Mutations in a nanobody against a DUF1292 domain-containing protein

The surface this nanobody covers is made of a helical stretch, some strands and the neighboring loops of a DUF1292 domain-containing protein from Clostridiaceae. It mixes hydrophobic and aromatic side chains with polar ones, many of them acidic. All structures and binding effects described here come from computation, with no measurement behind them.

Target sequence, possibly a single domain of the protein: MEKTINVLDEKGNPIQLDIIDVLNVENNQYVIVGAQNSDEAYAYRAIPKGKEVEYVSIGEGAEFNKVLNAYNEKHKDEE

Starting nanobody sequence: EVQLVESGGGVVQPGGSLRLSCVASRIDISRNVMAWYRQTPGNQRDWLATILSKGYTFYADSVKGRFTVSRDNAKNTVYLQMNSLRPEDTALYYCRDERDGYWGQGTLVTVSS

Co-folded model of the target and the binder:
Amino acid sequence: MEKTINVLDEKGNPIQLDIIDVLNVENNQYVIVGAQNSDEAYAYRAIPKGKEVEYVSIGEGAEFNKVLNAYNEKHKDEE
Amino acid sequence: EVQLVESGGGVVQPGGSLRLSCVASRIDISRNVMAWYRQTPGNQRDWLATILSKGYTFYADSVKGRFTVSRDNAKNTVYLQMNSLRPEDTALYYCRDERDGYWGQGTLVTVSS
């Protein structure tokens, strides 16, 4: 399993992000990721495209809330 | 009973800074996902920032780069550092325990000339 993903910033430049968590919600897979020198995280939907995976933004709405709820449920009994 | 108590709100000029605190009692929030929201009259509460149990943070686009959420688990406290404040940031600010669904009573922030 890879420990990082590559996504594009607003200008189309690749940035590398560490995988913090992988979550399955309904029929979709999501990743929570962050930069190596930052506590700031982001959530992306992972879409299989043959050999590769496309990562798309999910916004701040209901889909994002489902992902955070899934994280919360997954980790509620962890240290 | 469980309480979340926000503090640190006040009146500040545009461009100013405030630091909000949310202190929990009768619940240990060190392992909980915690969040900040704000509300203006006549509107639903808007999500602003979330801090995960492991310390990772998420921000709404409207506050990204200006607001920083943090936690001090030894003090059972979550903070919101607000910089570069604008008049549209005027609102009642709430913290929320996303694990158990508790809300604080809110602290008022007014950004005005």
């Amino acid at each position: 399993m890879e420990k990082t993903i590559n996504v594009l910033d607003e200008k189309g430049n690749p940035i590398q992000l560490d995988i913090i968590d992988v979550l399955n919600v309904e029929n979709n897979q999501y990743v929570i990721v962050g930069a190596q020198n930052s506590d700031e995280a982001y959530a992306y939907r992972a879409i299989p495209k043959g050999k590769e995976v496309e990562y798309v933004s999910i916004g701040e709405g209901a889909e994002f809330n489902k992902v955070l709820n899934a994280y919360n449920e997954k980790h509620k009994d962890e240290e | 009973e469980v309480q979340l108590v926000e503090s640190g709100g006040g009146v500040v000029q545009p461009g100013g800074s405030l630091r909000l605190s949310c202190v929990a009692s009768r619940i240990d929030i060190s392992r909980n996902v915690m969040a900040w929201y704000r509300q203006t009259p006549g509107n639903q509460r808007d999500w602003l920032a979330t801090i995960l149990s492991k310390g990772y943070t998420f921000y709404a686009d409207s506050v990204k780069g200006r607001f920083t959420v943090s936690r001090d688990n030894a003090k059972n406290t979550v903070y919101l550092q607000m910089n570069s404040l604008r008049p549209e940031d005027t609102a009642l600010y709430y913290c929320r325990d996303e694990r158990d669904g508790y809300w604080g009573q809110g602290t008022l922030v007014t950004v005005s000339s």

Residues are numbered sequentially along each chain, without an antibody numbering scheme. Each trial mutates the parent, meaning the best design so far, and is compared with it.

1. What happens when R31N replaces an arginine in the binder's CDR1 with a short, neutral amide? Result: The mutation is predicted to be harmless, though it brings no gain. Binder R31 lies against target E79, at the end of the chain, and forms a salt bridge with it. Asparagine still touches E79 but cannot pair with its charge, which suggests that this salt bridge contributes little. The starting design remains the parent.

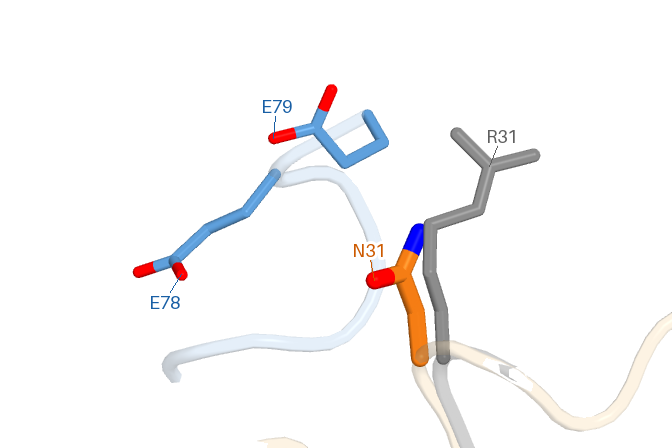
R31N is shown near target E78 and E79, with the old side chain in gray, the new one in orange and the target's residues in blue. Only one of the repeated predictions is pictured each time, with dashes for its possible hydrogen bonds; the description keeps to bonds found in a majority of the models.

2. How does the binder fare with K54Y, which trades a CDR2 lysine for an aromatic ring? Result: The change is computed to be unfavorable. The lysine's salt bridge to target E78 gives way to a hydrogen bond from the tyrosine, and elsewhere binder D61 comes close to the like charge of target E10. A flexible, positive side chain may suit this acidic end of the helix better than a rigid, neutral ring. K54 stays.

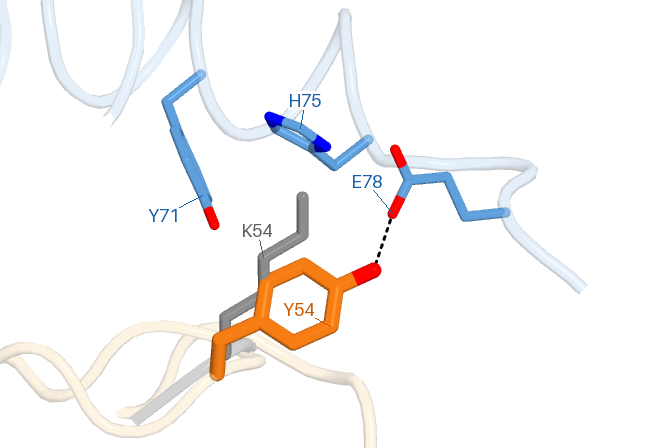
K54Y is shown with target Y71, H75 and E78.

3. V33H puts an imidazole ring in place of a small hydrophobic side chain in CDR1. What is the effect? Result: By the model, the mutant is about as likely to bind as the parent. Valine rests against Y71 and N72 on the target helix. Histidine leaves Y71, sits against target L68, N69 and N72, and makes a hydrogen bond to N69 and a backbone hydrogen bond with N72. Meanwhile binder R99 loses its hydrogen bond to the backbone of target K76 and lies near that lysine's positive charge, and binder D61 approaches target E10. The gains and losses may cancel, and the mutation is not kept.

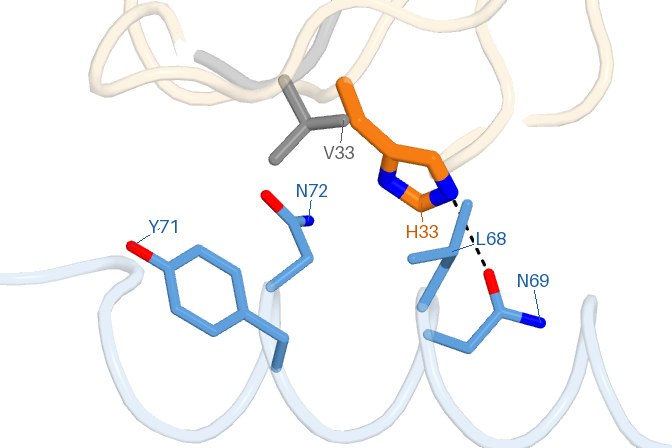
V33H is shown with target L68, N69, Y71 and N72.

4. What follows from E98T, which exchanges a CDR3 glutamate for threonine? Result: This mutation is predicted to stabilize the complex. The glutamate has a backbone hydrogen bond with target N72, and the threonine also hydrogen bonds to N72, while binder F58 loses contact with target L68. A short, neutral hydroxyl side chain is a reasonable neighbor for an amide, and shedding a negative charge may help against so acidic a target. The E98T design becomes the parent.

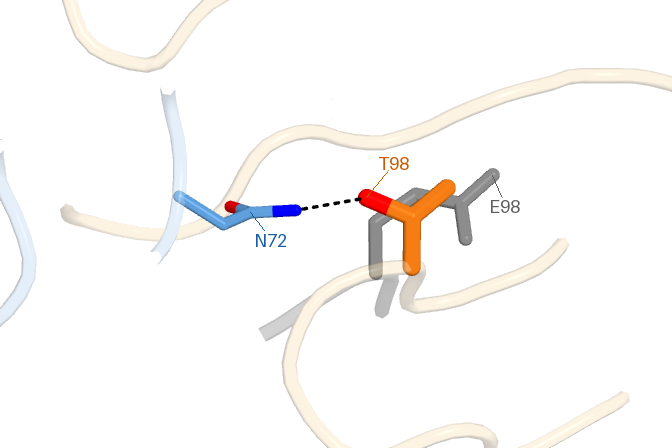
E98T is shown beside target N72.

5. In CDR2, L52F swaps leucine for phenylalanine. How does the complex respond? Result: The swap is predicted to diminish binding sharply. Leucine presses against target Y71. Phenylalanine keeps that contact and reaches target L68 too, but the adjacent binder residue, S53, loses its hydrogen bond to Y71. The ring probably needs more room than the site offers and shifts the loop against the helix, so added hydrophobic contact need not mean a better fit. The parent keeps L52.

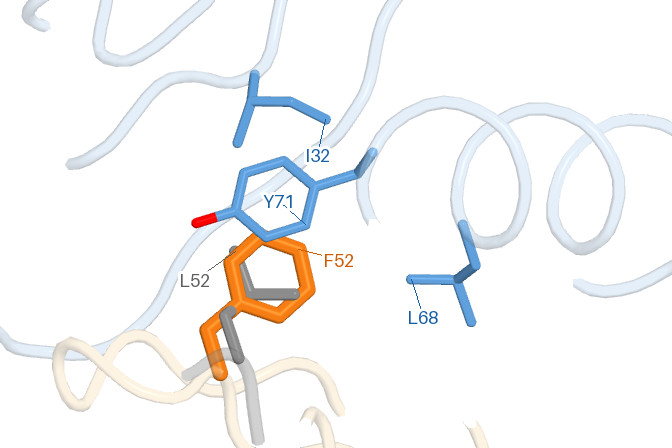
L52F is shown with target I32, L68 and Y71.

6. What does T57I do by replacing a CDR2 threonine with a nonpolar residue that is also branched at the beta carbon? Result: It is predicted to boost binding. Both residues make backbone-to-backbone hydrogen bonds with target D39 and A41, where a loop runs into a strand. Isoleucine gives up the threonine's additional hydrogen bond to the D39 backbone and lies against D39 instead. Next door, binder F58 gains contact with target A43 and recovers L68. Isoleucine favors an extended backbone, so it may support the pairing and help seat F58. T57I is carried forward, making the parent T57I/E98T.

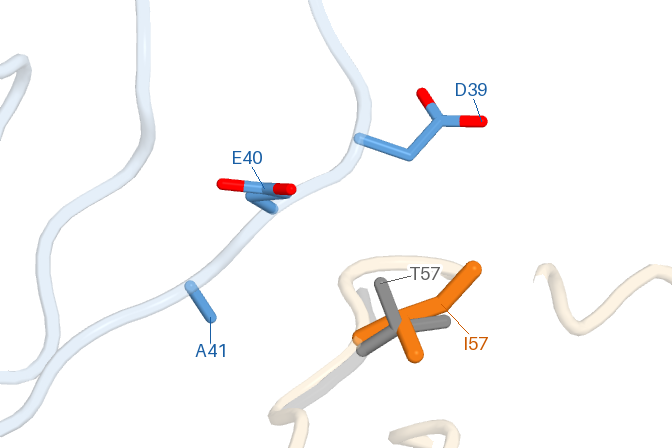
T57I is shown with target D39, E40 and A41.

7. Y59F removes the hydroxyl from a CDR2 tyrosine. What is the outcome? Result: The computed effect is neutral. Either ring lies against target E40, so the hydroxyl appears dispensable. A salt bridge also forms between binder K64 and target E40, without a clear benefit, perhaps because ion pairs near solvent often add little. The parent is unchanged.

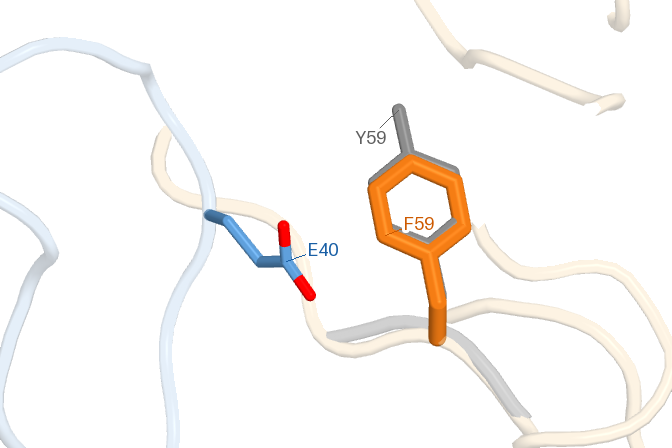
Y59F is shown beside target E40.

8. How does N32R, which brings a long, positive side chain into CDR1, compare with the parent? Result: The mutant is more likely to bind, by the model. Neither asparagine nor arginine makes a lasting contact with the target here, so the contacts do not explain the gain. Longer-range attraction to the acidic target is one possibility, and an effect on the shape of CDR1 is another. The parent becomes N32R/T57I/E98T.

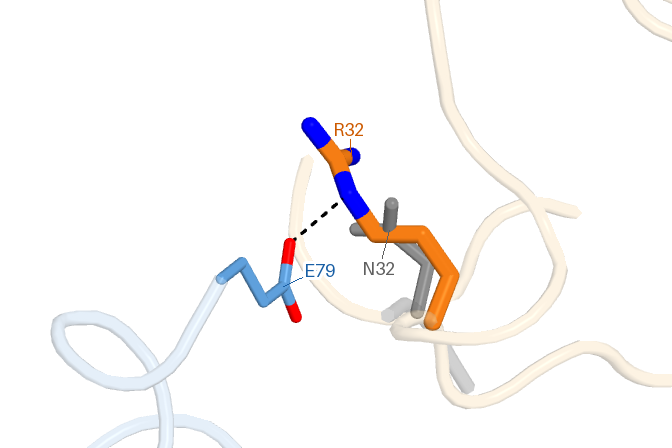
N32R is shown with target E79.

9. What happens when V33N makes the CDR1 valine a polar amide of similar size? Result: The mutation is predicted to destabilize the complex severely. Where valine sits firmly against target Y71 and N72, asparagine only grazes L68, Y71 and N72. Binder S53 also loses its hydrogen bond to target Y71, and binder Y56 loses contact with target D39. Polarity alone is unlikely to be the cause, since histidine is tolerated in trial 3. More plausibly, asparagine gives up the valine's packing without the new contacts that histidine supplies. V33 is retained.

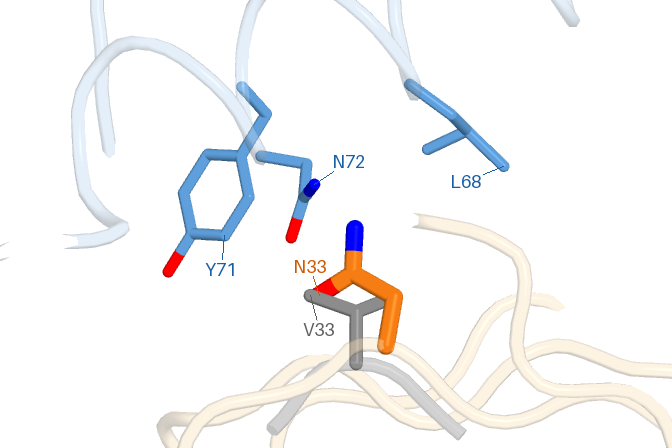
V33N is shown with target L68, Y71 and N72.

10. F58Q replaces a CDR2 phenylalanine with glutamine. How does the design fare? Result: This change is computed to be highly unfavorable. The phenyl ring spans the target's strand residues I32, A41, Y42 and A43 and its helix residues F64 and L68. Glutamine retains only A41 and F64. Binder T50 also loses contact with target L68, although binder T98 picks that residue up. A flexible, polar amide seems a poor substitute for a ring in this hydrophobic hollow between strands and helix. F58 stays in place.

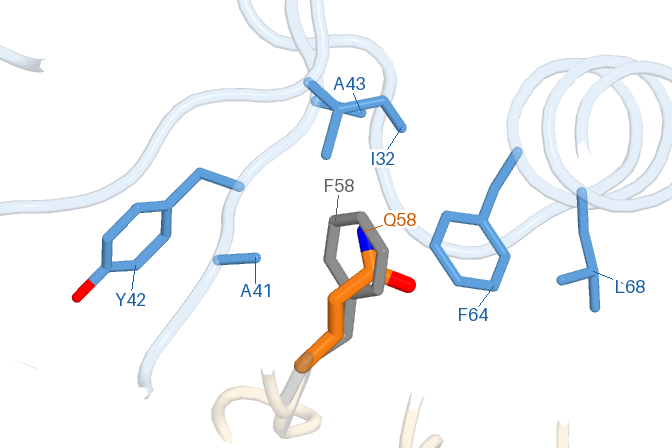
F58Q is shown with target I32, A41, Y42, A43, F64 and L68.

11. What is the effect of I57H, which puts histidine at this CDR2 position? Result: It is predicted to be very harmful. Histidine keeps the backbone hydrogen bonds to target D39 and A41 and still lies against D39, so the contacts offer no explanation. One inference is that the position prefers a beta-branched residue, as threonine and isoleucine both are, to hold its backbone extended. The parent keeps I57.

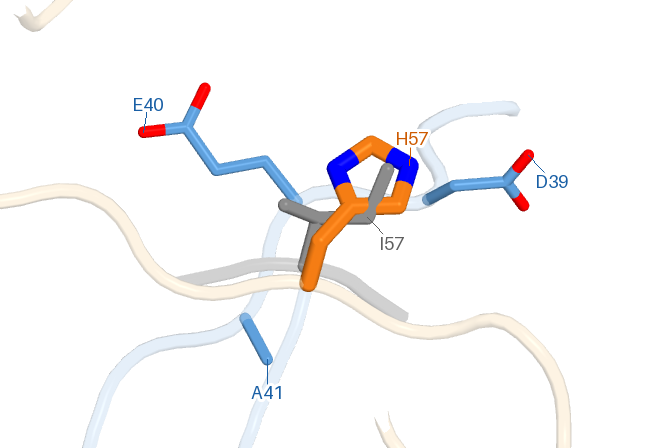
I57H is shown with target D39, E40 and A41.

12. Y56I exchanges an aromatic CDR2 residue for an aliphatic one. What follows? Result: Predicted binding is essentially unchanged. Tyrosine covers target I20, G34 and D39, whereas isoleucine touches I20 and A41, and binder K54 gains a hydrogen bond to the backbone of target I20. Nonpolar contact with I20, which both side chains provide, may matter more than the ring itself. The mutation is not carried forward.

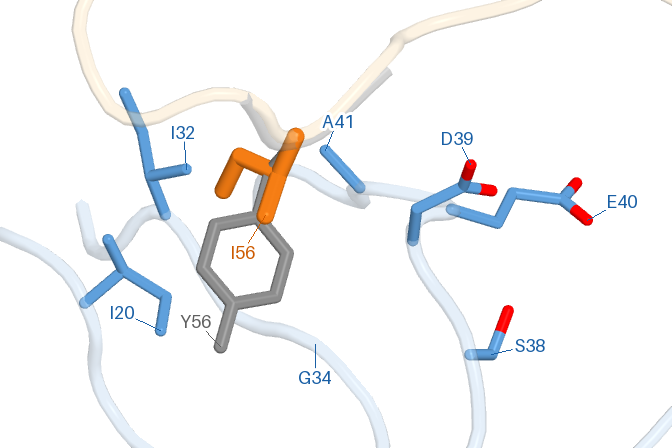
Y56I is shown among target residues including I20, G34, D39 and A41.

13. How does K54R, which changes one positive CDR2 side chain for another, affect the complex? Result: The exchange is predicted to be harmless, with no real improvement. In the current parent, the lysine only brushes target Y71 and H75, while arginine reaches target E78 and forms a salt bridge. As in trial 1, an ion pair with the target's acidic end appears to count for little. Together with trial 2, this suggests that either flexible, positive residue fits better than tyrosine. The parent retains K54.

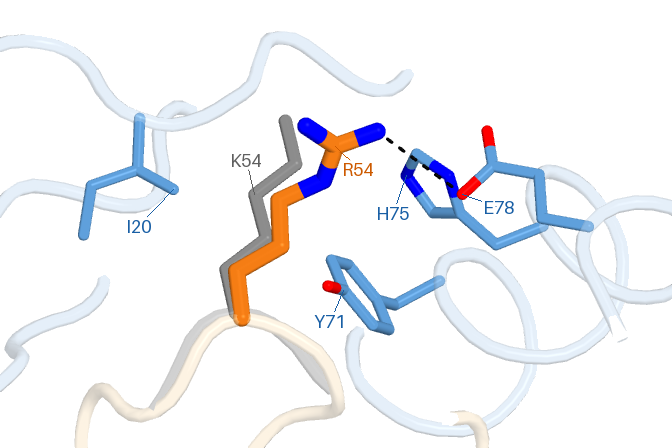
K54R is shown with target I20, Y71, H75 and E78.

14. What happens when L52W replaces the CDR2 leucine with tryptophan? Result: By the model, the mutant is far less likely to bind. The indole extends beyond the leucine's partner, target Y71, to target I32, F64 and L68, and binder V33 also gains contact with L68. However, binder F58 loses L68 and binder Y56 loses target D39. Tryptophan seems to intrude on the patch that F58 occupies. Both aromatic replacements at position 52 touch more of the target while disturbing their neighbors, which points to a size limit. L52 stays.

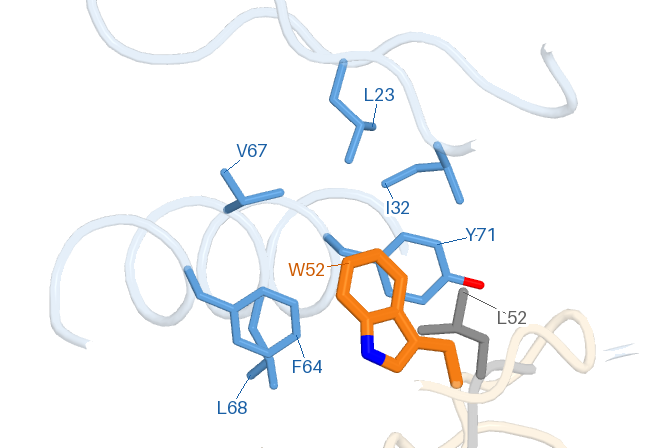
L52W is shown among target residues including I32, F64, L68 and Y71.

15. I57E places a glutamate in CDR2. How does it compare with the parent? Result: A large drop in binding is predicted. The backbone hydrogen bonds to target D39 and A41 persist, as does the contact with D39, but the new carboxylate now lies near that aspartate's negative charge. Binder F58 loses target L68, and binder R99 loses its hydrogen bond to the backbone of target K76. Repulsion probably contributes, and glutamate, like histidine, lacks the beta branch this position seems to prefer. I57 is retained.

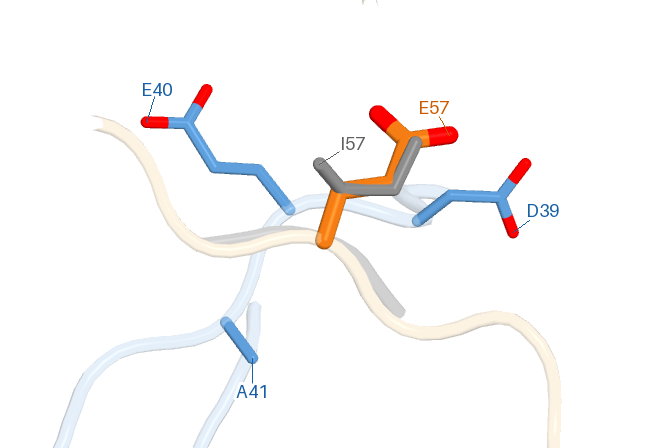
I57E is shown with target D39, E40 and A41.

16. What does V33M do by giving CDR1 a longer, flexible hydrophobic side chain? Result: It is predicted to destabilize the complex. Methionine keeps the valine's contact with target N72 but loses Y71. In the binder's CDR3, T98 loses its hydrogen bond to target N72, and R99 loses its bond to the backbone of target K76. Hydrophobicity alone is apparently not enough: like asparagine, methionine loses the valine's fit without the compensating hydrogen bonds of histidine. The parent is unchanged.

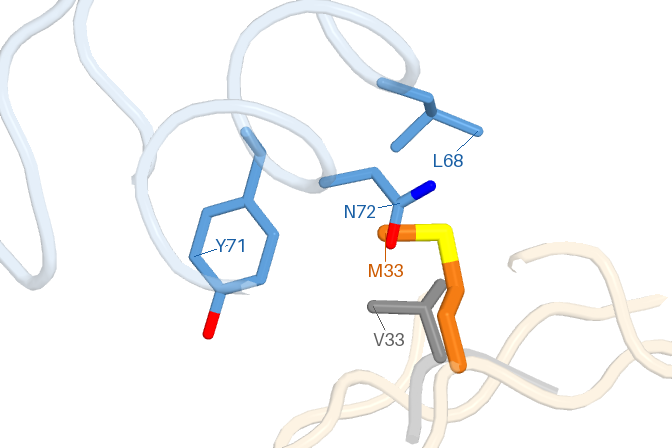
V33M is shown with target L68, Y71 and N72.

The best design overall is N32R/T57I/E98T. By the model, it is far more likely to bind than the starting nanobody, and its interface is predicted with confidence.

Final sequence: EVQLVESGGGVVQPGGSLRLSCVASRIDISRRVMAWYRQTPGNQRDWLATILSKGYIFYADSVKGRFTVSRDNAKNTVYLQMNSLRPEDTALYYCRDTRDGYWGQGTLVTVSS

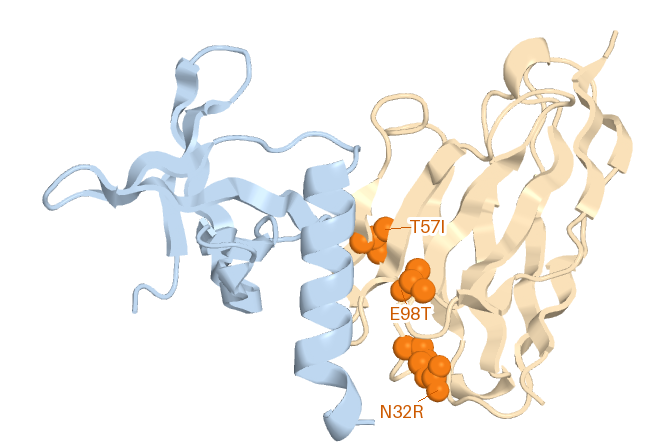
The whole final complex is shown with the target in pale blue, the binder in pale orange and the side chains of N32R/T57I/E98T as orange spheres.

The predictions favor a binder whose CDR2 carries much of the interface. Binder position 58 calls for a hydrophobic ring, with phenylalanine bridging the target's strands and its helix residues F64 and L68. Position 57 pairs its backbone with target D39 and A41 and does best with the nonpolar, beta-branched isoleucine. Against target Y71, the favored binder residues are modest aliphatic ones, L52 and V33, with S53 adding a hydrogen bond and histidine tolerated at 33 in the starting design. Neutral threonine is preferred to glutamate at binder position 98, beside target N72, and arginine is preferred to asparagine at 32 despite having no steady partner. Binder W47, T50, D61 and R99 also touch the target, but their preferences are untested.

Binder positions 31, 56 and 59 each tolerate the replacement tried, and 54 accepts lysine or arginine, with extra salt bridges bringing little predicted benefit. The predictions argue against aromatic bulk at 52, tyrosine at 54, asparagine or methionine at 33, glutamine at 58, and histidine or glutamate at 57, next to target D39.